The target is an extracellular membrane CFEM domain-containing protein from Pyricularia.

Target sequence: MKTTFFALVGAVFATVALAGKTTSICMSVYNKQLTDSTICTKAGAEYLGNGICCIDSSKAIQKATYESNCDEQSGTVKDTGNACS

Starting nanobody, numbered sequentially along the chain: QVQLVETGGGLVQPGGSLKLSCAASGSISSYSIFGWYRQAPGKQRELVATMIRRGSTYSEDSVKGRFTISRDNAKNTVYLQMNSLKPEDTAVYYCNAILIREGYTDYWGQGTQVTVSS

The two are predicted to dock like this:
């Protein structure tokens, strides 16, 4: 259900039970994290500061909008996978 | 300004397939988020599947594995391939486009009826 294929490698992260929300960041083409909070908040997601967005994987439109906001700034979403609420 | 026109709806038996089309004015590569929504009688409109300009797609759990969103940029058209249709898929299907650079402006088509019944 849900999460990334690479969560399998790190099996220590969130157990599958997180119906949940996990952290993501938006990375620029300069290999630096974008910190514009509107990338996150305009997707209706909770902004945790320092460019970190708490994404609800059960809300398809929230995830799509977050990725689109990041793409509009020429960034790429990186799912960092930490549980958040 | 943006006009979206859905086609391809109809009556189909359970287990059947339909492919919906959403023809858009202008270049669909300009749209940030494309979506298919549906509304059954007496229910609220709900997201079915969405695709962003970069190409990522997301679907609601109830249709995952059965419905596929895709696009053809040359034809300015977004599609919804619906397989293994069930009576509970009966609804009016709407396509939607969001332009983030216009301040998250939504555009909606007028809808196409899909009826799944034996």
């Amino acid at each position: 259900m849900k999460t990334t294929f690479f969560a399998l490698v790190g099996a220590v992260f969130a157990t599958v039970a997180l119906a949940g929300k996990t952290t993501s960041i938006c990375m620029s083409v300069y290999n630096k994290q974008l910190t514009d909070s509107t990338i996150c908040t305009k997707a209706g997601a909770e902004y945790l500061g320092n460019g970190i967005c708490c994404i609800d994987s059960s809300k398809a439109i929230q995830k799509a909008t977050y990725e689109s906001n990041c793409d509009e700034q020429s960034g790429t979403v990186k799912d960092t996978g930490n549980a958040c609420s | 300004q943006v006009q979206l026109v859905e086609t391809g709806g109809g009556l189909v038996q359970p287990g059947g397939s339909l492919k919906l089309s959403c023809a858009a004015s202008g270049s669909i590569s300009s749209y940030s988020i494309f979506g298919w929504y549906r509304q059954a009688p007496g229910k609220q409109r709900e997201l079915v599947a969405t695709m962003i300009r970069r190409g990522s797609t997301y679907s609601e759990d109830s249709v995952k594995g059965r419905f596929t969103i895709s696009r053809d940029n040359a034809k300015n058209t977004v599609y919804l391939q619906m397989n293994s249709l069930k009576p509970e898929d009966t609804a009016v299907y709407y396509c939607n486009a969001i332009l983030i650079r216009e301040g998250y402006t939504d555009y909606w088509g007028q809808g196409t009826q899909v009826t799944v019944s034996s």

All structures and binding outcomes described here are computed rather than measured.

## Round 1

Arg53Leu+Arg54Gln removes two charges from the binder's CDR2. Arg53 forms salt bridges with target Asp71 and Glu72, while Arg54 pairs with target Asp71 and hydrogen-bonds to Thr76 and the Gly75 backbone. The predicted interaction suffers greatly, and no reliable pose emerges. Lost charge pairing with this acidic patch is a plausible cause.

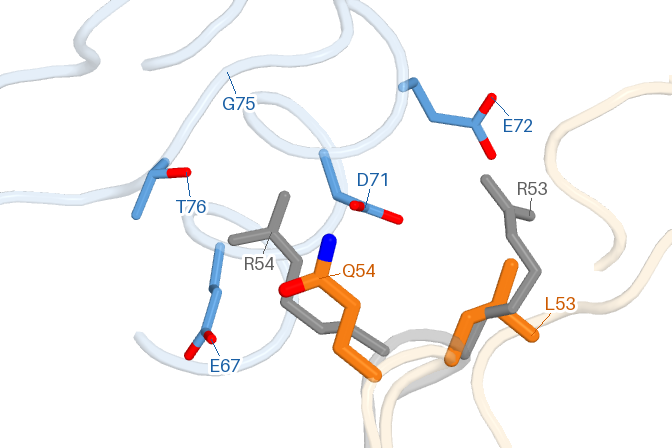
Arg53Leu+Arg54Gln is overlaid on the earlier pose near target Asp71, Glu72 and Thr76, with old side chains gray, new ones orange and target residues blue. The close-ups each come from a single predicted structure, whose polar contacts are dashed; the text goes by what most predictions agree on, which may be fewer bonds.

## Round 2

Ile33Leu+Ile52Asn alters two residues resting on a target helix, Ile33 against its Thr65 and Ser68, and Ile52 against its Ala64 and Glu67. Compared with the starting design, the pair likely loses heavily on binding. The variant cannot be placed confidently, and either swap could disturb the packing.

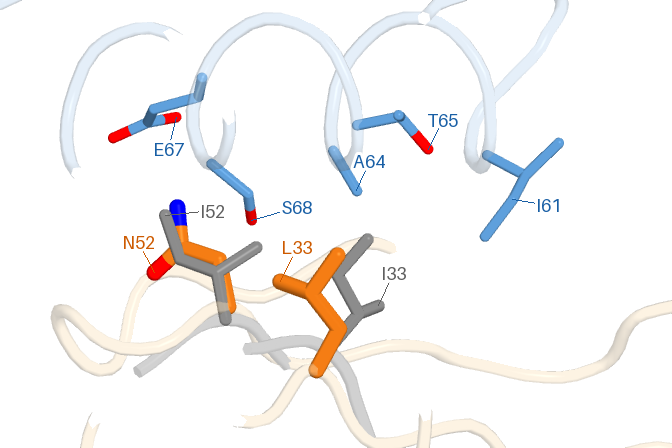
Ile33Leu+Ile52Asn is overlaid on the earlier pose beside target Ala64, Thr65, Glu67 and Ser68.

## Round 3

Ser32Asn+Ile52Thr changes a CDR1 serine that hydrogen-bonds to target Glu72 and the isoleucine lying against target Ala64 and Glu67. In the model, the swaps render the binder stickier, and this variant becomes the working design. Asn32 keeps the serine's bond. Thr52 preserves the packing and adds a hydrogen bond to target Glu67, while binder Thr50 now meets target Ala60. Threonine may help by combining a branched shape with a hydroxyl, although neither swap is tested alone.

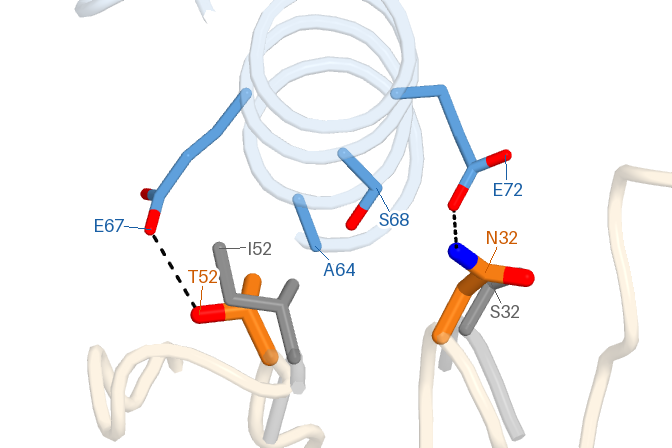
Ser32Asn+Ile52Thr is shown with target Ala64, Glu67, Ser68 and Glu72.

## Round 4

Arg54Tyr+Ser59Ile replaces the arginine engaging target Asp71, Gly75 and Thr76, plus a CDR2 serine that grazes target Ala60. Adding these swaps should make binding much weaker. No dependable pose results, perhaps because tyrosine cannot reproduce the salt bridge.

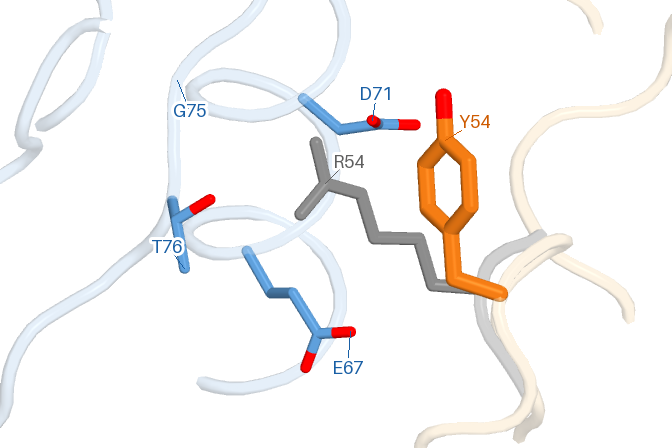
Arg54Tyr is overlaid on the earlier pose near target Asp71, Gly75 and Thr76.

## Round 5

Asn32Ser+Ile100Val reverts the asparagine bonded to target Glu72 and shortens a CDR3 isoleucine lying against target Ser68 and Glu72. Predicted binding is sharply reduced. The binder's placement is uncertain, but the smaller side chains may reach the helix less well.

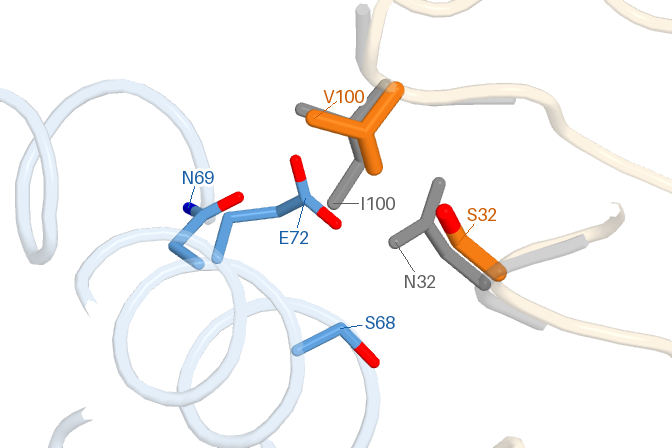
Asn32Ser+Ile100Val is overlaid on the earlier pose beside target Ser68, Asn69 and Glu72.

## Round 6

Arg101Lys+Tyr104Gly alters CDR3, where Arg101 forms a salt bridge with target Glu72. Tyr104 lies against target Lys42 and Asn69, hydrogen-bonding to the latter. The modelled interaction suffers severely, leaving no trustworthy pose. Lysine keeps the charge whereas glycine removes a whole side chain, so the tyrosine is probably the greater loss.

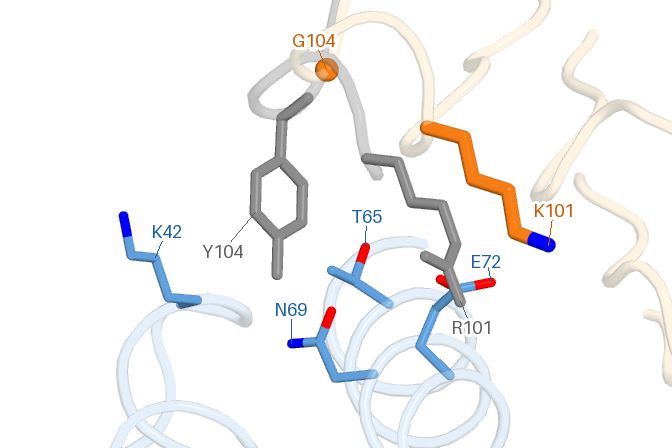
Arg101Lys+Tyr104Gly is overlaid on the earlier pose near target Lys42, Asn69 and Glu72.

## Round 7

Asn32Ser+Ser56Thr changes residues that hydrogen-bond to target Glu72 and Glu67, respectively. Against the working design, the pair likely loses on binding. Thr56 keeps its bond and adds packing against target Glu67, but Ser32 only brushes target Ser68 and Glu72. The lost bond may explain the decline, although serine makes it in the starting design.

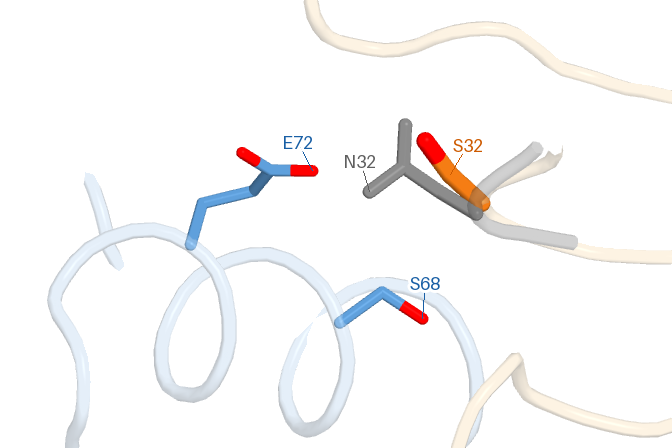
Asn32Ser is shown with target Ser68 and Glu72.

## Round 8

Ser59Tyr+Tyr104Ser enlarges the serine skimming target Ala60 and removes the ring contacting target Lys42 and Asn69. The swaps are predicted to render the binder far less sticky. With no reliable pose to inspect, the missing CDR3 ring is only a suspected cause.

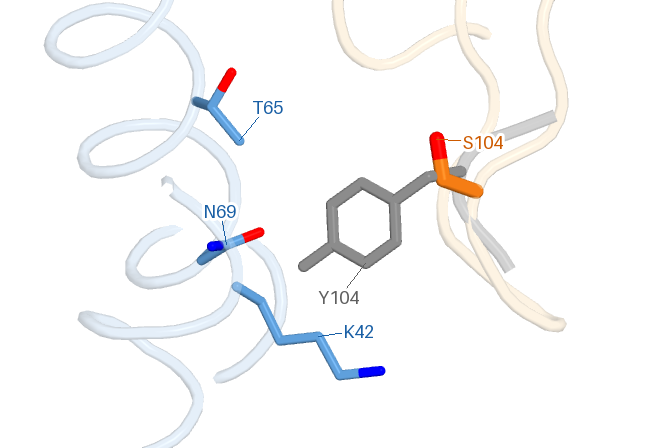
Tyr104Ser is overlaid on the earlier pose beside target Lys42, Thr65 and Asn69.

## Round 9

Arg53Tyr+Ser59Gly replaces the arginine paired with target Asp71 and Glu72 and the serine near target Ala60. These swaps should leave binding about the same, and they are not carried forward.

Neither new residue holds a steady contact. Binder Asn32 loses its bond to target Glu72, and binder Leu47 and Thr52 lose packing against target Ala60 and Glu67, respectively. However, binder Tyr31 settles against target Asp71 and Glu72, and binder Thr50 against target Ile61, which may compensate.

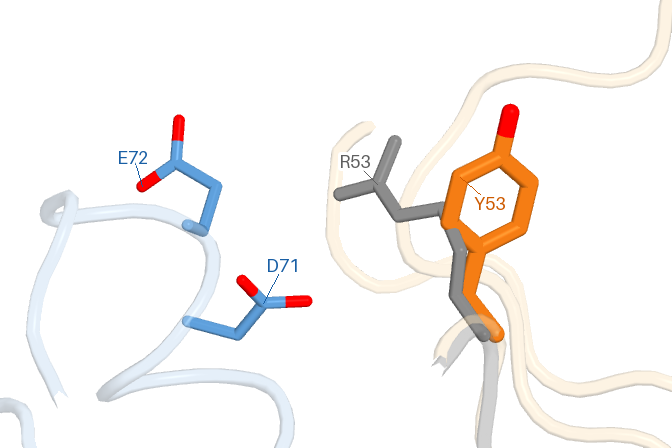
Arg53Tyr is shown with target Asp71 and Glu72.

## Round 10

Ser56Tyr+Ser59Trp puts aromatics in place of the serines that bond to target Glu67 and graze target Ala60. Computed binding is reduced. Tyr56 scarcely reaches that glutamate, and Trp59 finds no stable partner. Binder Leu47 also leaves target Ala60, and binder Arg101 loses its salt bridge to target Glu72, suggesting that the added bulk shifts the fit.

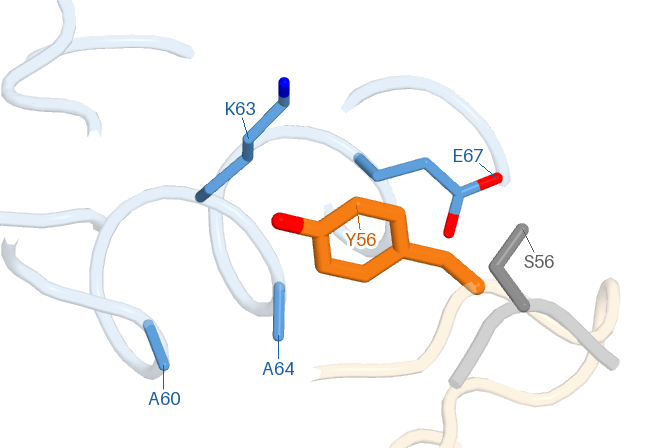
Ser56Tyr is shown near target Ala60, Lys63, Ala64 and Glu67, with the old binder overlaid on the new pose.

## Round 11

Ser56Thr+Tyr58Trp changes two CDR2 residues that hydrogen-bond to target Glu67, with Tyr58 also lying against target Ala60, Lys63 and Ala64. The predicted interaction benefits, and both swaps enter the working design. Thr56 keeps its bond, Trp58 packs only against target Ala60, and binder Leu47 and Thr50 lose their packing on that alanine. These contacts do not explain the gain.

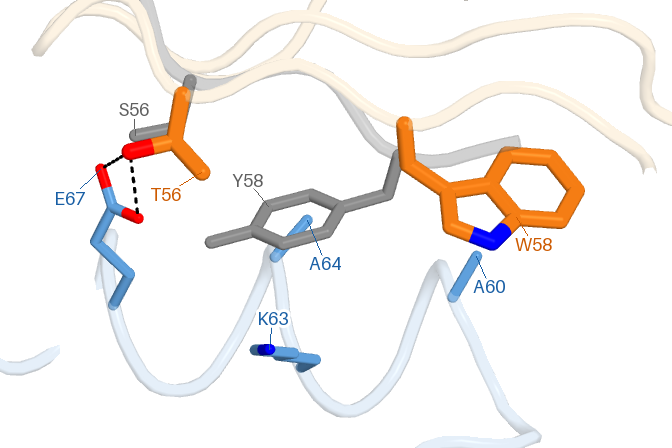
Ser56Thr+Tyr58Trp is shown with target Ala60, Lys63, Ala64 and Glu67.

## Round 12

Arg54Lys+Tyr104Leu replaces the arginine engaging target Asp71, Gly75 and Thr76 and the tyrosine now covering target Lys42, Thr65 and Asn69. Against the working design, the pair likely loses by a wide margin. Lys54 retains the arginine's contacts, but Leu104 merely brushes target Lys42 and Thr65, and binder Ile33 loses its packing on target Ser68. This points toward the missing ring and its hydrogen bond, without clearing lysine.

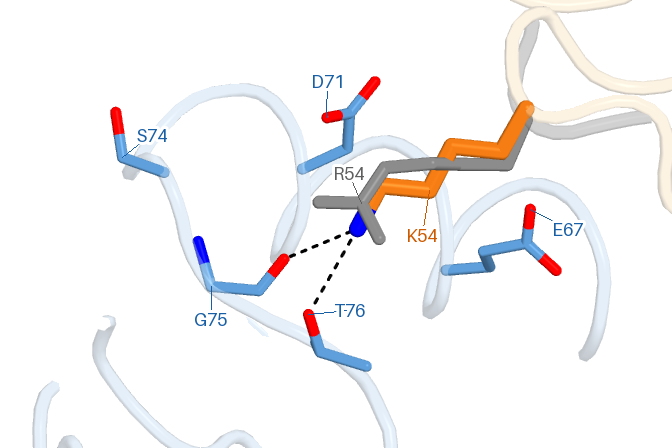
Arg54Lys is shown with target Asp71, Gly75 and Thr76.

## Round 13

Trp58Tyr+Ile100Val reverts the tryptophan on target Ala60 and trims the isoleucine spanning target Ser68, Asn69 and Glu72. Adding these swaps should weaken binding greatly. Tyr58 meets target Ala60 without recovering its earlier hydrogen bond, and Val100 reaches only target Glu72. Both may contribute, though valine also accompanies the large loss in round 5.

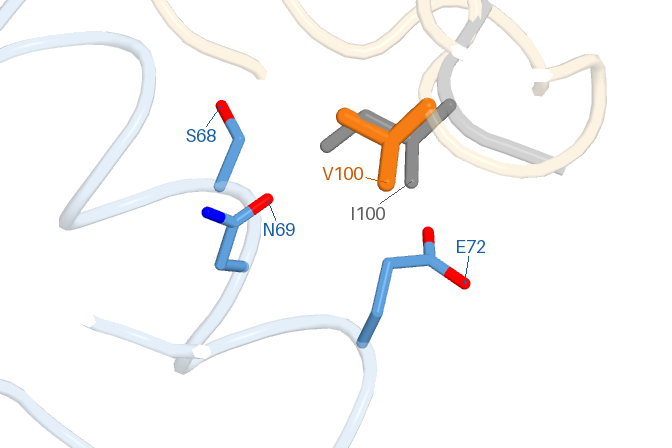
Ile100Val is shown with target Ser68, Asn69 and Glu72.

## Round 14

Tyr31Leu+Phe34Leu replaces two CDR1 aromatics that have no lasting contact with the target. In the model, the swaps make the binder stickier, and both join the working design. Neither leucine engages the target steadily, and binder Ile33 loses its packing on target Ser68. The contacts leave the gain unexplained, though a change in loop shape is possible.

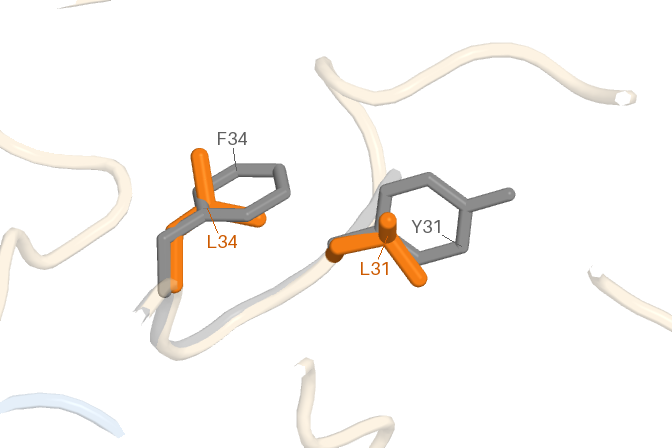
Tyr31Leu+Phe34Leu is shown with no target residue close enough to draw.

## Round 15

Arg53Thr+Tyr104Asn replaces the arginine bridging target Asp71 and Glu72 and the tyrosine on target Lys42, Thr65 and Asn69. Expected binding is greatly reduced. Thr53 has no stable partner, and Asn104 only grazes target Lys42. Since losing Arg53 is tolerated in round 9, the tyrosine seems the costlier loss.

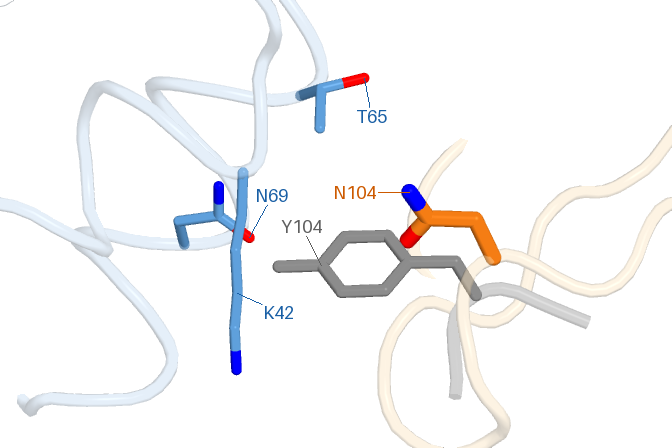
Tyr104Asn is shown with target Lys42, Thr65 and Asn69.

## Round 16

Asn32Tyr+Thr56Ile changes the residues hydrogen-bonded to target Glu72 and Glu67, respectively. The predicted interaction suffers badly, and no convincing pose is found. Isoleucine lacks the bonding hydroxyl, and tyrosine may be too large for its site.

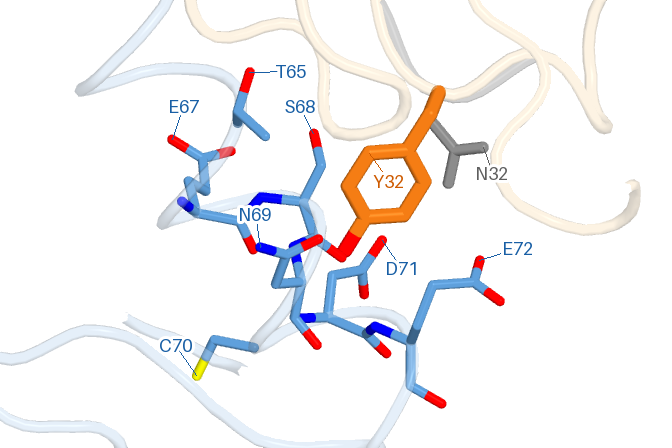
Asn32Tyr is overlaid on the earlier pose near target Ser68, Asn69, Asp71 and Glu72.

## What the predictions favor

The best design comes from round 14 and carries Tyr31Leu+Ser32Asn+Phe34Leu+Ile52Thr+Ser56Thr+Tyr58Trp. Its interface is modelled with confidence, and it is predicted to bind far better than the starting nanobody.

Final sequence: QVQLVETGGGLVQPGGSLKLSCAASGSISSLNILGWYRQAPGKQRELVATMTRRGTTWSEDSVKGRFTISRDNAKNTVYLQMNSLKPEDTAVYYCNAILIREGYTDYWGQGTQVTVSS

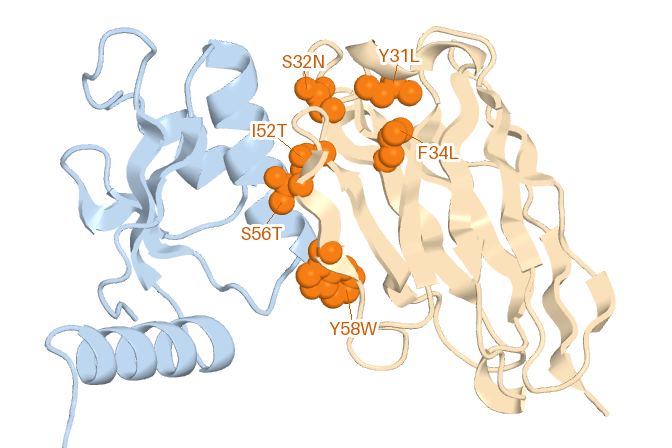
The final complex is shown with the target pale blue, the binder pale orange and side chains that differ from the start as orange spheres.

The predictions favor a binder that meets the target's acidic residues with positive charges and compact hydrogen-bond donors. Binder Arg54 engages target Asp71, Gly75 and Thr76, while binder Asn32 and Arg101 engage target Glu72. Binder Arg53 adds salt bridges but appears replaceable when other contacts compensate. Threonines at binder positions 52 and 56 suit target Glu67.

For packing, the predictions favor binder Tyr104 across target Lys42, Thr65 and Asn69, with binder Ile33, Leu47, Trp58 and Ile100 along the helix. Leucines at binder positions 31 and 34 are favored as a pair despite making no steady contact.

The predictions argue against replacing binder Tyr104, neutralizing Arg54, shortening Ile100, or placing bulky rings at positions 32 and 56. Because every swap is tested with a partner, these single-position preferences remain inferences.